Reading the interface of a minibinder against a DUF3194 protein

The target is a DUF3194 domain-containing protein from Thermoproteota, and the sequence used may be just one domain of it.

Target sequence: MTALRRLIRLFFNTYYEEDAKRVIEALEREAAPSKVRVTRSRVVPELYYVEIPLAGVESREEAARLAEKLAATARAVSDTVFGVKAYVVGWEDSAG

The site combines target strand residues, including R9, F11, L47, Y49, K85 and Y87, with the chain's first few residues and a loop from S41 to E46. The binder is a helical minibinder of 71 residues.

Starting design: ESMKEFLRDQFSSPDFQRRLRRFLRENPEDAREFREDLRAARSEAEVLAAPVAAAFGLDPETARDIAESLQ

Modelled complex:
């Protein structure tokens, strides 16, 4: 059985680690009880990649609204946060 | 503004390429993996997956899935 991975992928940039921590905390609060997974780029140190599992989300539309809400949350943390993008994966139509 | 434009801007820019070359020069094992990824690539998405994997230390399948967002 193929596992379906329904999650939100979110990218954000900041040059300030304290602001990155604040973004991560805000995303975790908004996404609770889902745990977020964060990876900082080794090539572009200001760039962060976040995976947010979609627990309890029933539709692609609901997931998309959550993705936009999470992106807005990240942007609101600090003026130093930039280049924020989020999108949903795992909601592909089975019949194509 | 779209996710495709964001990923292309982020991973194809001259600035990113300069930083990537520096990172690979300083990290020989990652450079080897990067070259092997490029050698094995069979699509544009797989070519773009190599810099994504290098940038984040991600597994090949995740990096390819992210890179497919460019297509």
């Amino acid at each position: 059985m193929t596992a379906l991975r329904r999650l939100i992928r979110l990218f954000f940039n900041t040059y300030y680690e304290e602001d990155a921590k604040r973004v991560i905390e805000a995303l975790e609060r908004e996404a609770a009880p889902s745990k977020v997974r964060v990876t900082r780029s080794r090539v572009v140190p200001e760039l962060y990649y976040v995976e947010i599992p979609l627990a309890g989300v029933e539709s692609r539309e609901e997931a998309a609204r959550l993705a936009e809400k999470l992106a807005a949350t990240a942007r609101a943390v600090s003026d130093t946060v930039f280049g924020v993008k989020a999108y949903v994966v795992g909601w592909e139509d089975s019949a194509g | 503004e779209s996710m495709k434009e964001f990923l292309r801007d982020q991973f194809s820019s001259p600035d990113f390429q300069r930083r990537l070359r520096r990172f690979l020069r300083e990290n020989p094992e990652d450079a080897r993996e990067f070259r092997e990824d490029l050698r094995a690539a069979r699509s544009e998405a797989e070519v773009l997956a190599a810099p994504v994997a290098a940038a984040f230390g991600l597994d090949p399948e995740t990096a390819r899935d992210i890179a497919e967002s460019l297509q």

Every structure here is computed, and every outcome is inferred from those models rather than measured. Each round makes swaps in the binder and is compared with the current lead, the best design so far, initially the starting design.

What happens with F6→N and F16→Y? The pair is predicted to be deleterious. In binder helix 1, F6 rests against target F11 and K85, while the small, polar N6 finds no lasting partner. In helix 2, Y16 keeps the contacts of F16 with target V43 and V44. Lost packing at position 6 is the likelier cause, though neither swap is tested alone.

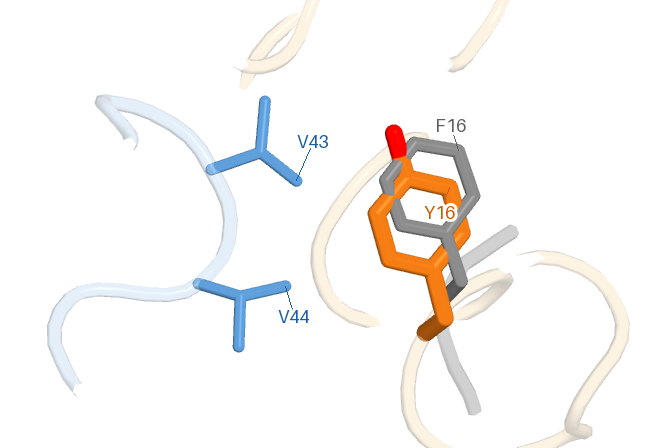
F16→Y beside target V43 and V44, with the old side chain in gray, the new one in orange and target residues in blue. Dashes in these pictures mark polar contacts in a single prediction; the description keeps to bonds found in a majority of the models.

How do R19→M, F23→K, A55→K and I66→Y fare? Together they are predicted to be strongly deleterious, and the binder has no reliable placement. In the current lead, binder R19 forms a salt bridge with target E46, F23 and A55 lie against target V43, and I66 meets target R9 and Y49. Putting lysines near target R42 may cause repulsion, but no single swap can be blamed.

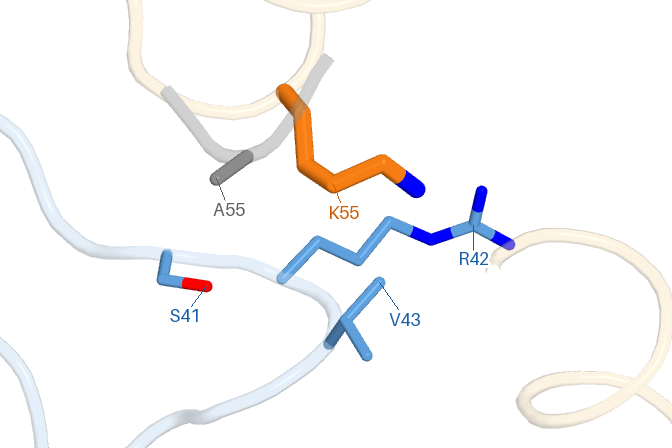
A55→K with target S41, R42 and V43.

What about D30→E with I66→E? A deleterious effect is predicted. Binder E30, in helix 3, preserves the salt bridge to target R42. In helix 5, E66 still touches target Y49 and adds a hydrogen bond to it and a salt bridge to target R9, but sits close to the negative target E51. That repulsion and the loss of a hydrophobic side chain may outweigh the new bonds.

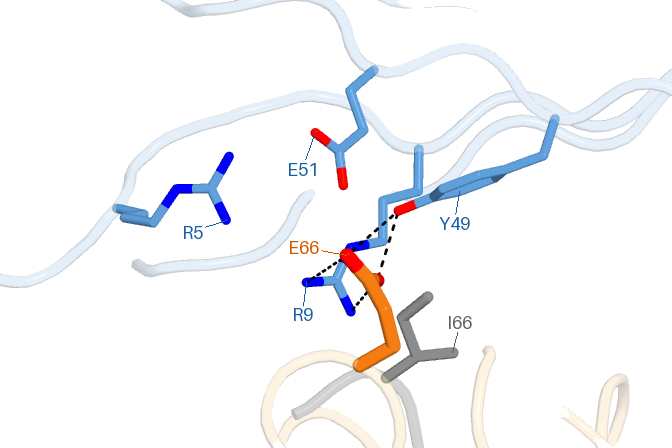
I66→E with target R5, R9, Y49 and E51, the old binder laid onto the new pose.

Does F23→Y change anything? It is predicted to be neutral. Both rings, in binder helix 2, lie against target R42 and V43, so the added hydroxyl seems tolerated without offering an advantage. The starting design remains the current lead.

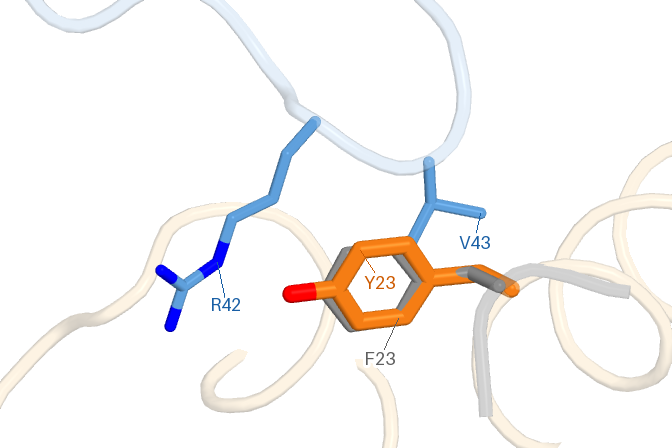
F23→Y beside target R42 and V43.

What comes of L7→R, F16→M, L20→V and S69→T? This set is predicted to be strongly deleterious. Binder R7 loses the leucine's contact with target F11, M16 keeps target V44 but not V43, and the shorter V20 hardly reaches V43. Binder T69 trades a hydrogen bond to target Y87 for packing against Y87 and V89. Thinner hydrophobic coverage is a plausible explanation.

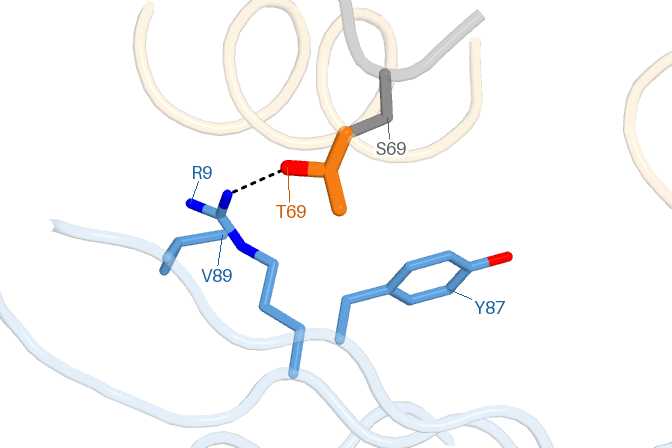
S69→T with target R9, Y87 and V89.

And E1→Q with L58→A? The prediction is neutral. Binder Q1 only grazes target K85, where E1 made a backbone hydrogen bond, and the loop residue A58 gives up the leucine's contact with target Y49. Binder D59 and T62 gain polar contacts with target R37, which may compensate.

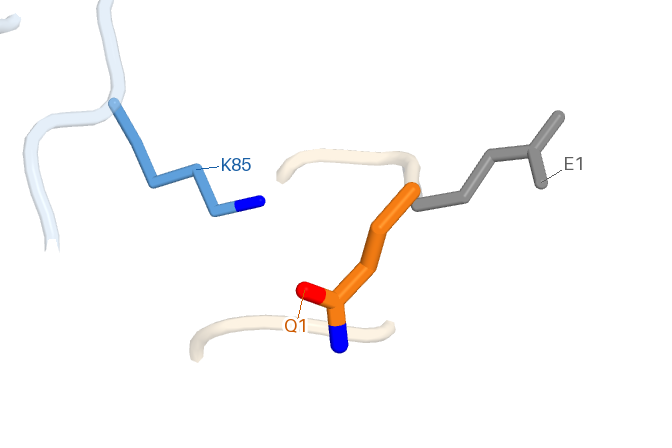
E1→Q near target K85, the old binder laid onto the new pose.

What do G57→Y and D65→W do? They are predicted to be deleterious. Binder Y57 lies against target R42 and hydrogen bonds to it, where glycine scarcely touched. However, W65 loses the aspartate's packing and salt bridge with target R9 and finds no replacement. That loss may matter, as may removing a flexible glycine from a loop.

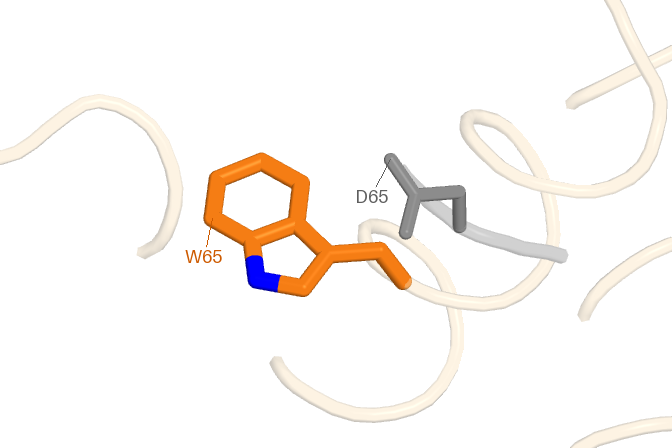
D65→W, the old binder laid onto the new pose, with no target residue close enough to draw.

What does L20→N do by itself? It is predicted to be strongly deleterious. Binder L20 packs against target V43, which the shorter, polar asparagine merely brushes. Farther away, binder S69 loses its hydrogen bond to target Y87. This isolated swap suggests that nonpolar cover for V43 matters greatly.

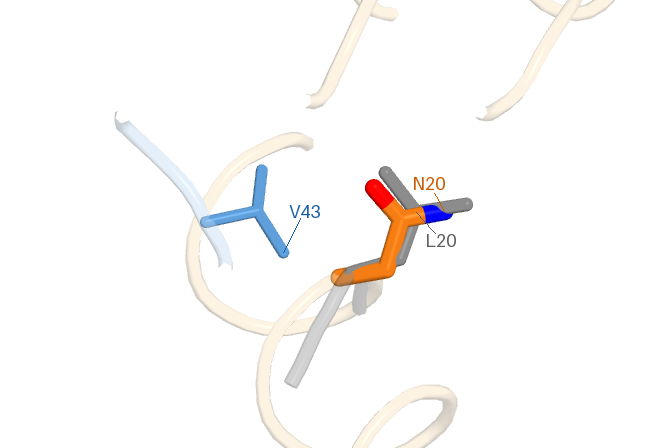
L20→N beside target V43.

How does helix 1 respond to F6→W and Q10→F? The pair is predicted to be beneficial and becomes the current lead. Binder W6 stays against target K85, though it leaves F11 in this model. Binder F10 keeps the glutamine's contact with target L47 and also reaches V44. An aromatic ring plausibly suits that hydrophobic patch better than an amide, but the credit cannot be divided.

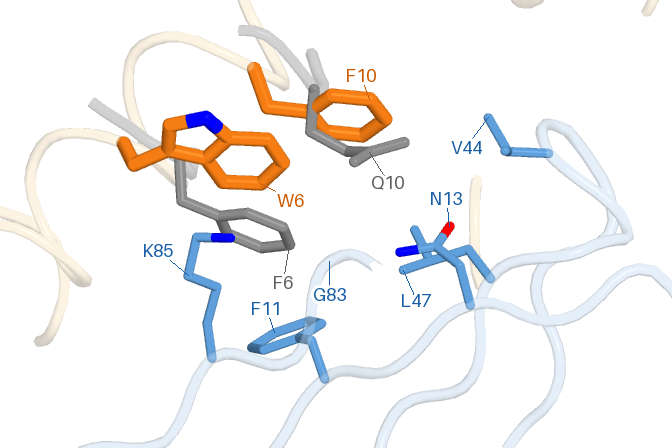
F6→W and Q10→F with target F11, N13, V44, L47, G83 and K85.

What follows from L20→K, F23→I, E61→F and D65→E? The combination is predicted to be strongly deleterious, yielding no dependable model of the complex. Beforehand, binder L20 and F23 cover target V43, D65 pairs with target R5 and R9, and E61 has no lasting partner. Given the L20→N result, a charge at position 20 is a reasonable suspect.

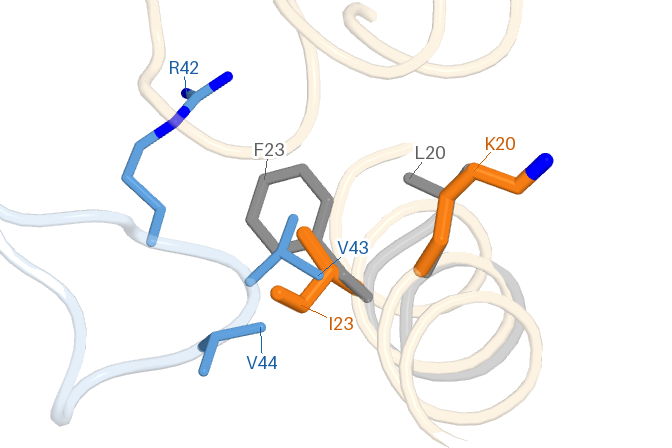
F23→I and L20→K with target R42, V43 and V44, the variant laid onto the earlier design's pose.

Where does P51→T leave the design? This swap is predicted to be beneficial and is carried forward. Neither side chain, in binder helix 4, holds a contact with the target. Binder L58 gains packing against target T39, while binder D65 loses its salt bridge to target R9. The contacts do not clearly explain the gain; removing proline may relax the helix that carries binder A54 to F56.

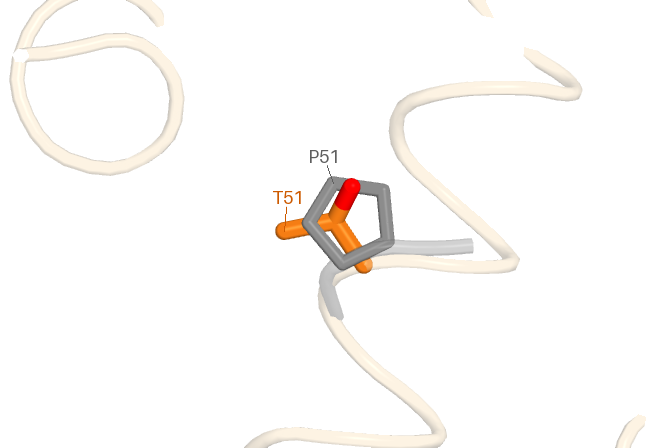
P51→T, with no target residue close enough to draw.

What is the effect of K4→E, L20→A, S69→D and L70→I? The predicted effect is strongly deleterious. Binder positions 4 and 70 both lose contact with target Y87, and A20 is almost out of reach of target V43. Binder D69 keeps the hydrogen bond to Y87 and turns the one to target R9 into a salt bridge. The lost packing probably outweighs that charge pairing.

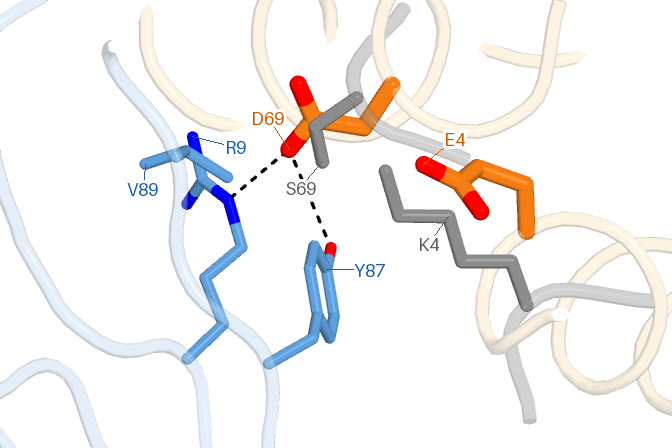
S69→D and K4→E with target R9, Y87 and V89.

What about D65→E alone? It is predicted to be neutral and is not kept. Binder D65 makes a backbone hydrogen bond with target R9, whereas the longer E65 forms a salt bridge with target R5, apparently an even exchange.

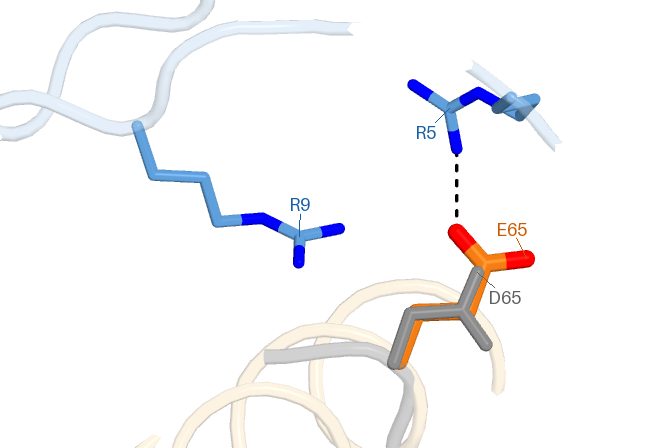
D65→E with target R5 and R9.

How do M3→F, L20→F, A55→L and D65→A turn out? They are predicted to be strongly deleterious. Binder F3 keeps target K85 and exchanges A86 for F11 and Y87, F20 still meets target V43, L55 keeps its backbone bonds and adds packing on target S41, and A65 retains the backbone bond to target R9. Yet binder F16 loses V43, and binder K4 and L7 also shed contacts. Extra bulk around V43 may disturb the fit, though the contacts leave this uncertain.

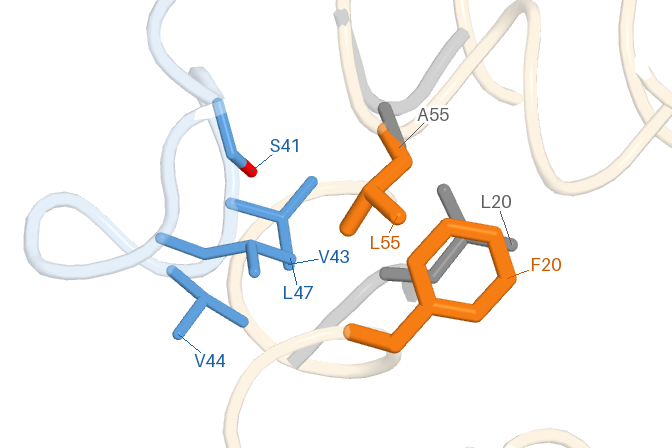
A55→L and L20→F with target S41, V43, V44 and L47.

What happens when S2→T joins D65→E? The result is predicted to be neutral, so the current lead stands. Binder position 2 stays free of the target, while E65 pairs with target R5 and keeps the backbone bond to target R9.

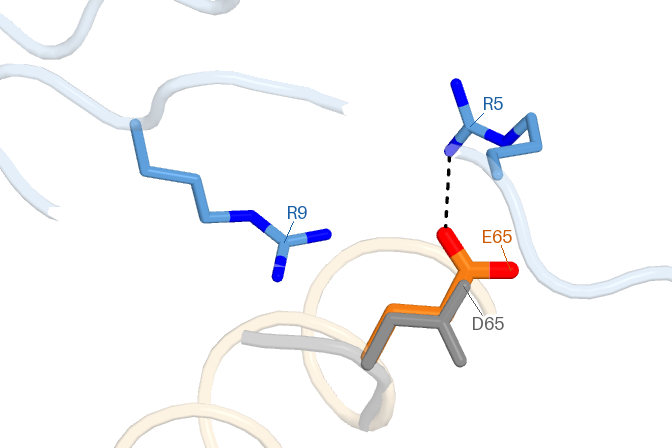
D65→E beside target R5 and R9.

And S2→T, D37→N, A63→R and D65→E together? This round is predicted to be strongly beneficial and gives the new lead. Binder T2 grazes target Y87, and E65 pairs with target R5 despite lying near target E51. Binder E1 gains a salt bridge to target K85, and M3 shifts from target K85 and A86 to R9 and F11. Since S2→T with D65→E was neutral, the gain seems to need D37→N in helix 3, A63→R in helix 5, or both. Neither holds a target contact, so the effect may be indirect, through the binder's shape or charge.

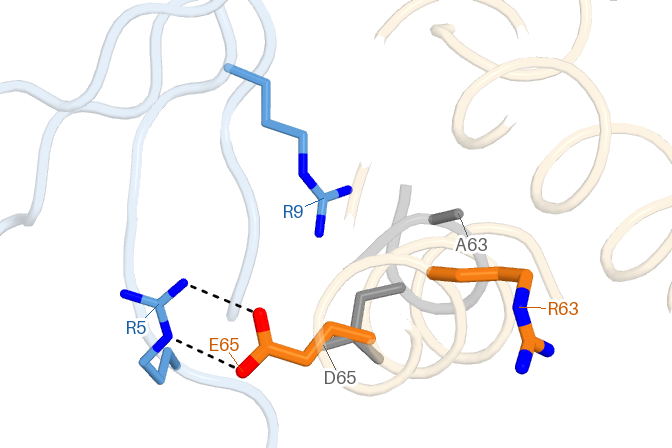
D65→E and A63→R with target R5 and R9.

The best design overall carries S2→T, F6→W, Q10→F, D37→N, P51→T, A63→R and D65→E. It is predicted to be far better than the start, and its interface is modelled with confidence.

Final design: ETMKEWLRDFFSSPDFQRRLRRFLRENPEDAREFRENLRAARSEAEVLAATVAAAFGLDPETRREIAESLQ

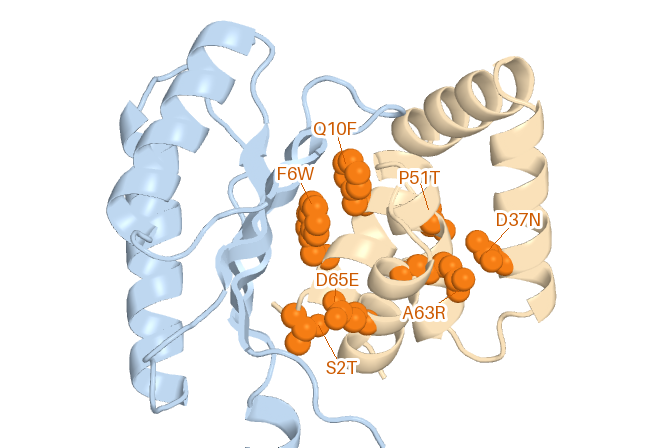
The whole final complex, with the target pale blue, the binder pale orange and side chains that differ from the start as orange spheres.

For this target, the predictions favor close hydrophobic cover of its V43 and V44 loop: leucine at binder position 20, with aromatic rings at 16 and 23. Binder A54 and A55 hold that loop through backbone hydrogen bonds, and F56, never swapped, spans target F11, L47 and Y49. The predictions also favor aromatics at binder positions 6 and 10, facing target F11, K85 and L47, and threonine over proline at 51. Around this core, acidic binder residues 1, 30, 59 and 65 meet target K85, R42, R37 and R5, and binder R19 meets target E46, although a new salt bridge alone does not guarantee a gain.

Above all, the predictions argue against replacing binder L20: every design that does so fares far worse, though only asparagine is tested alone. On the weaker evidence of combined swaps, they also discourage a small polar residue at binder position 6, bulk or charge at 55, tryptophan at 65 and an acid at 66 beside target E51.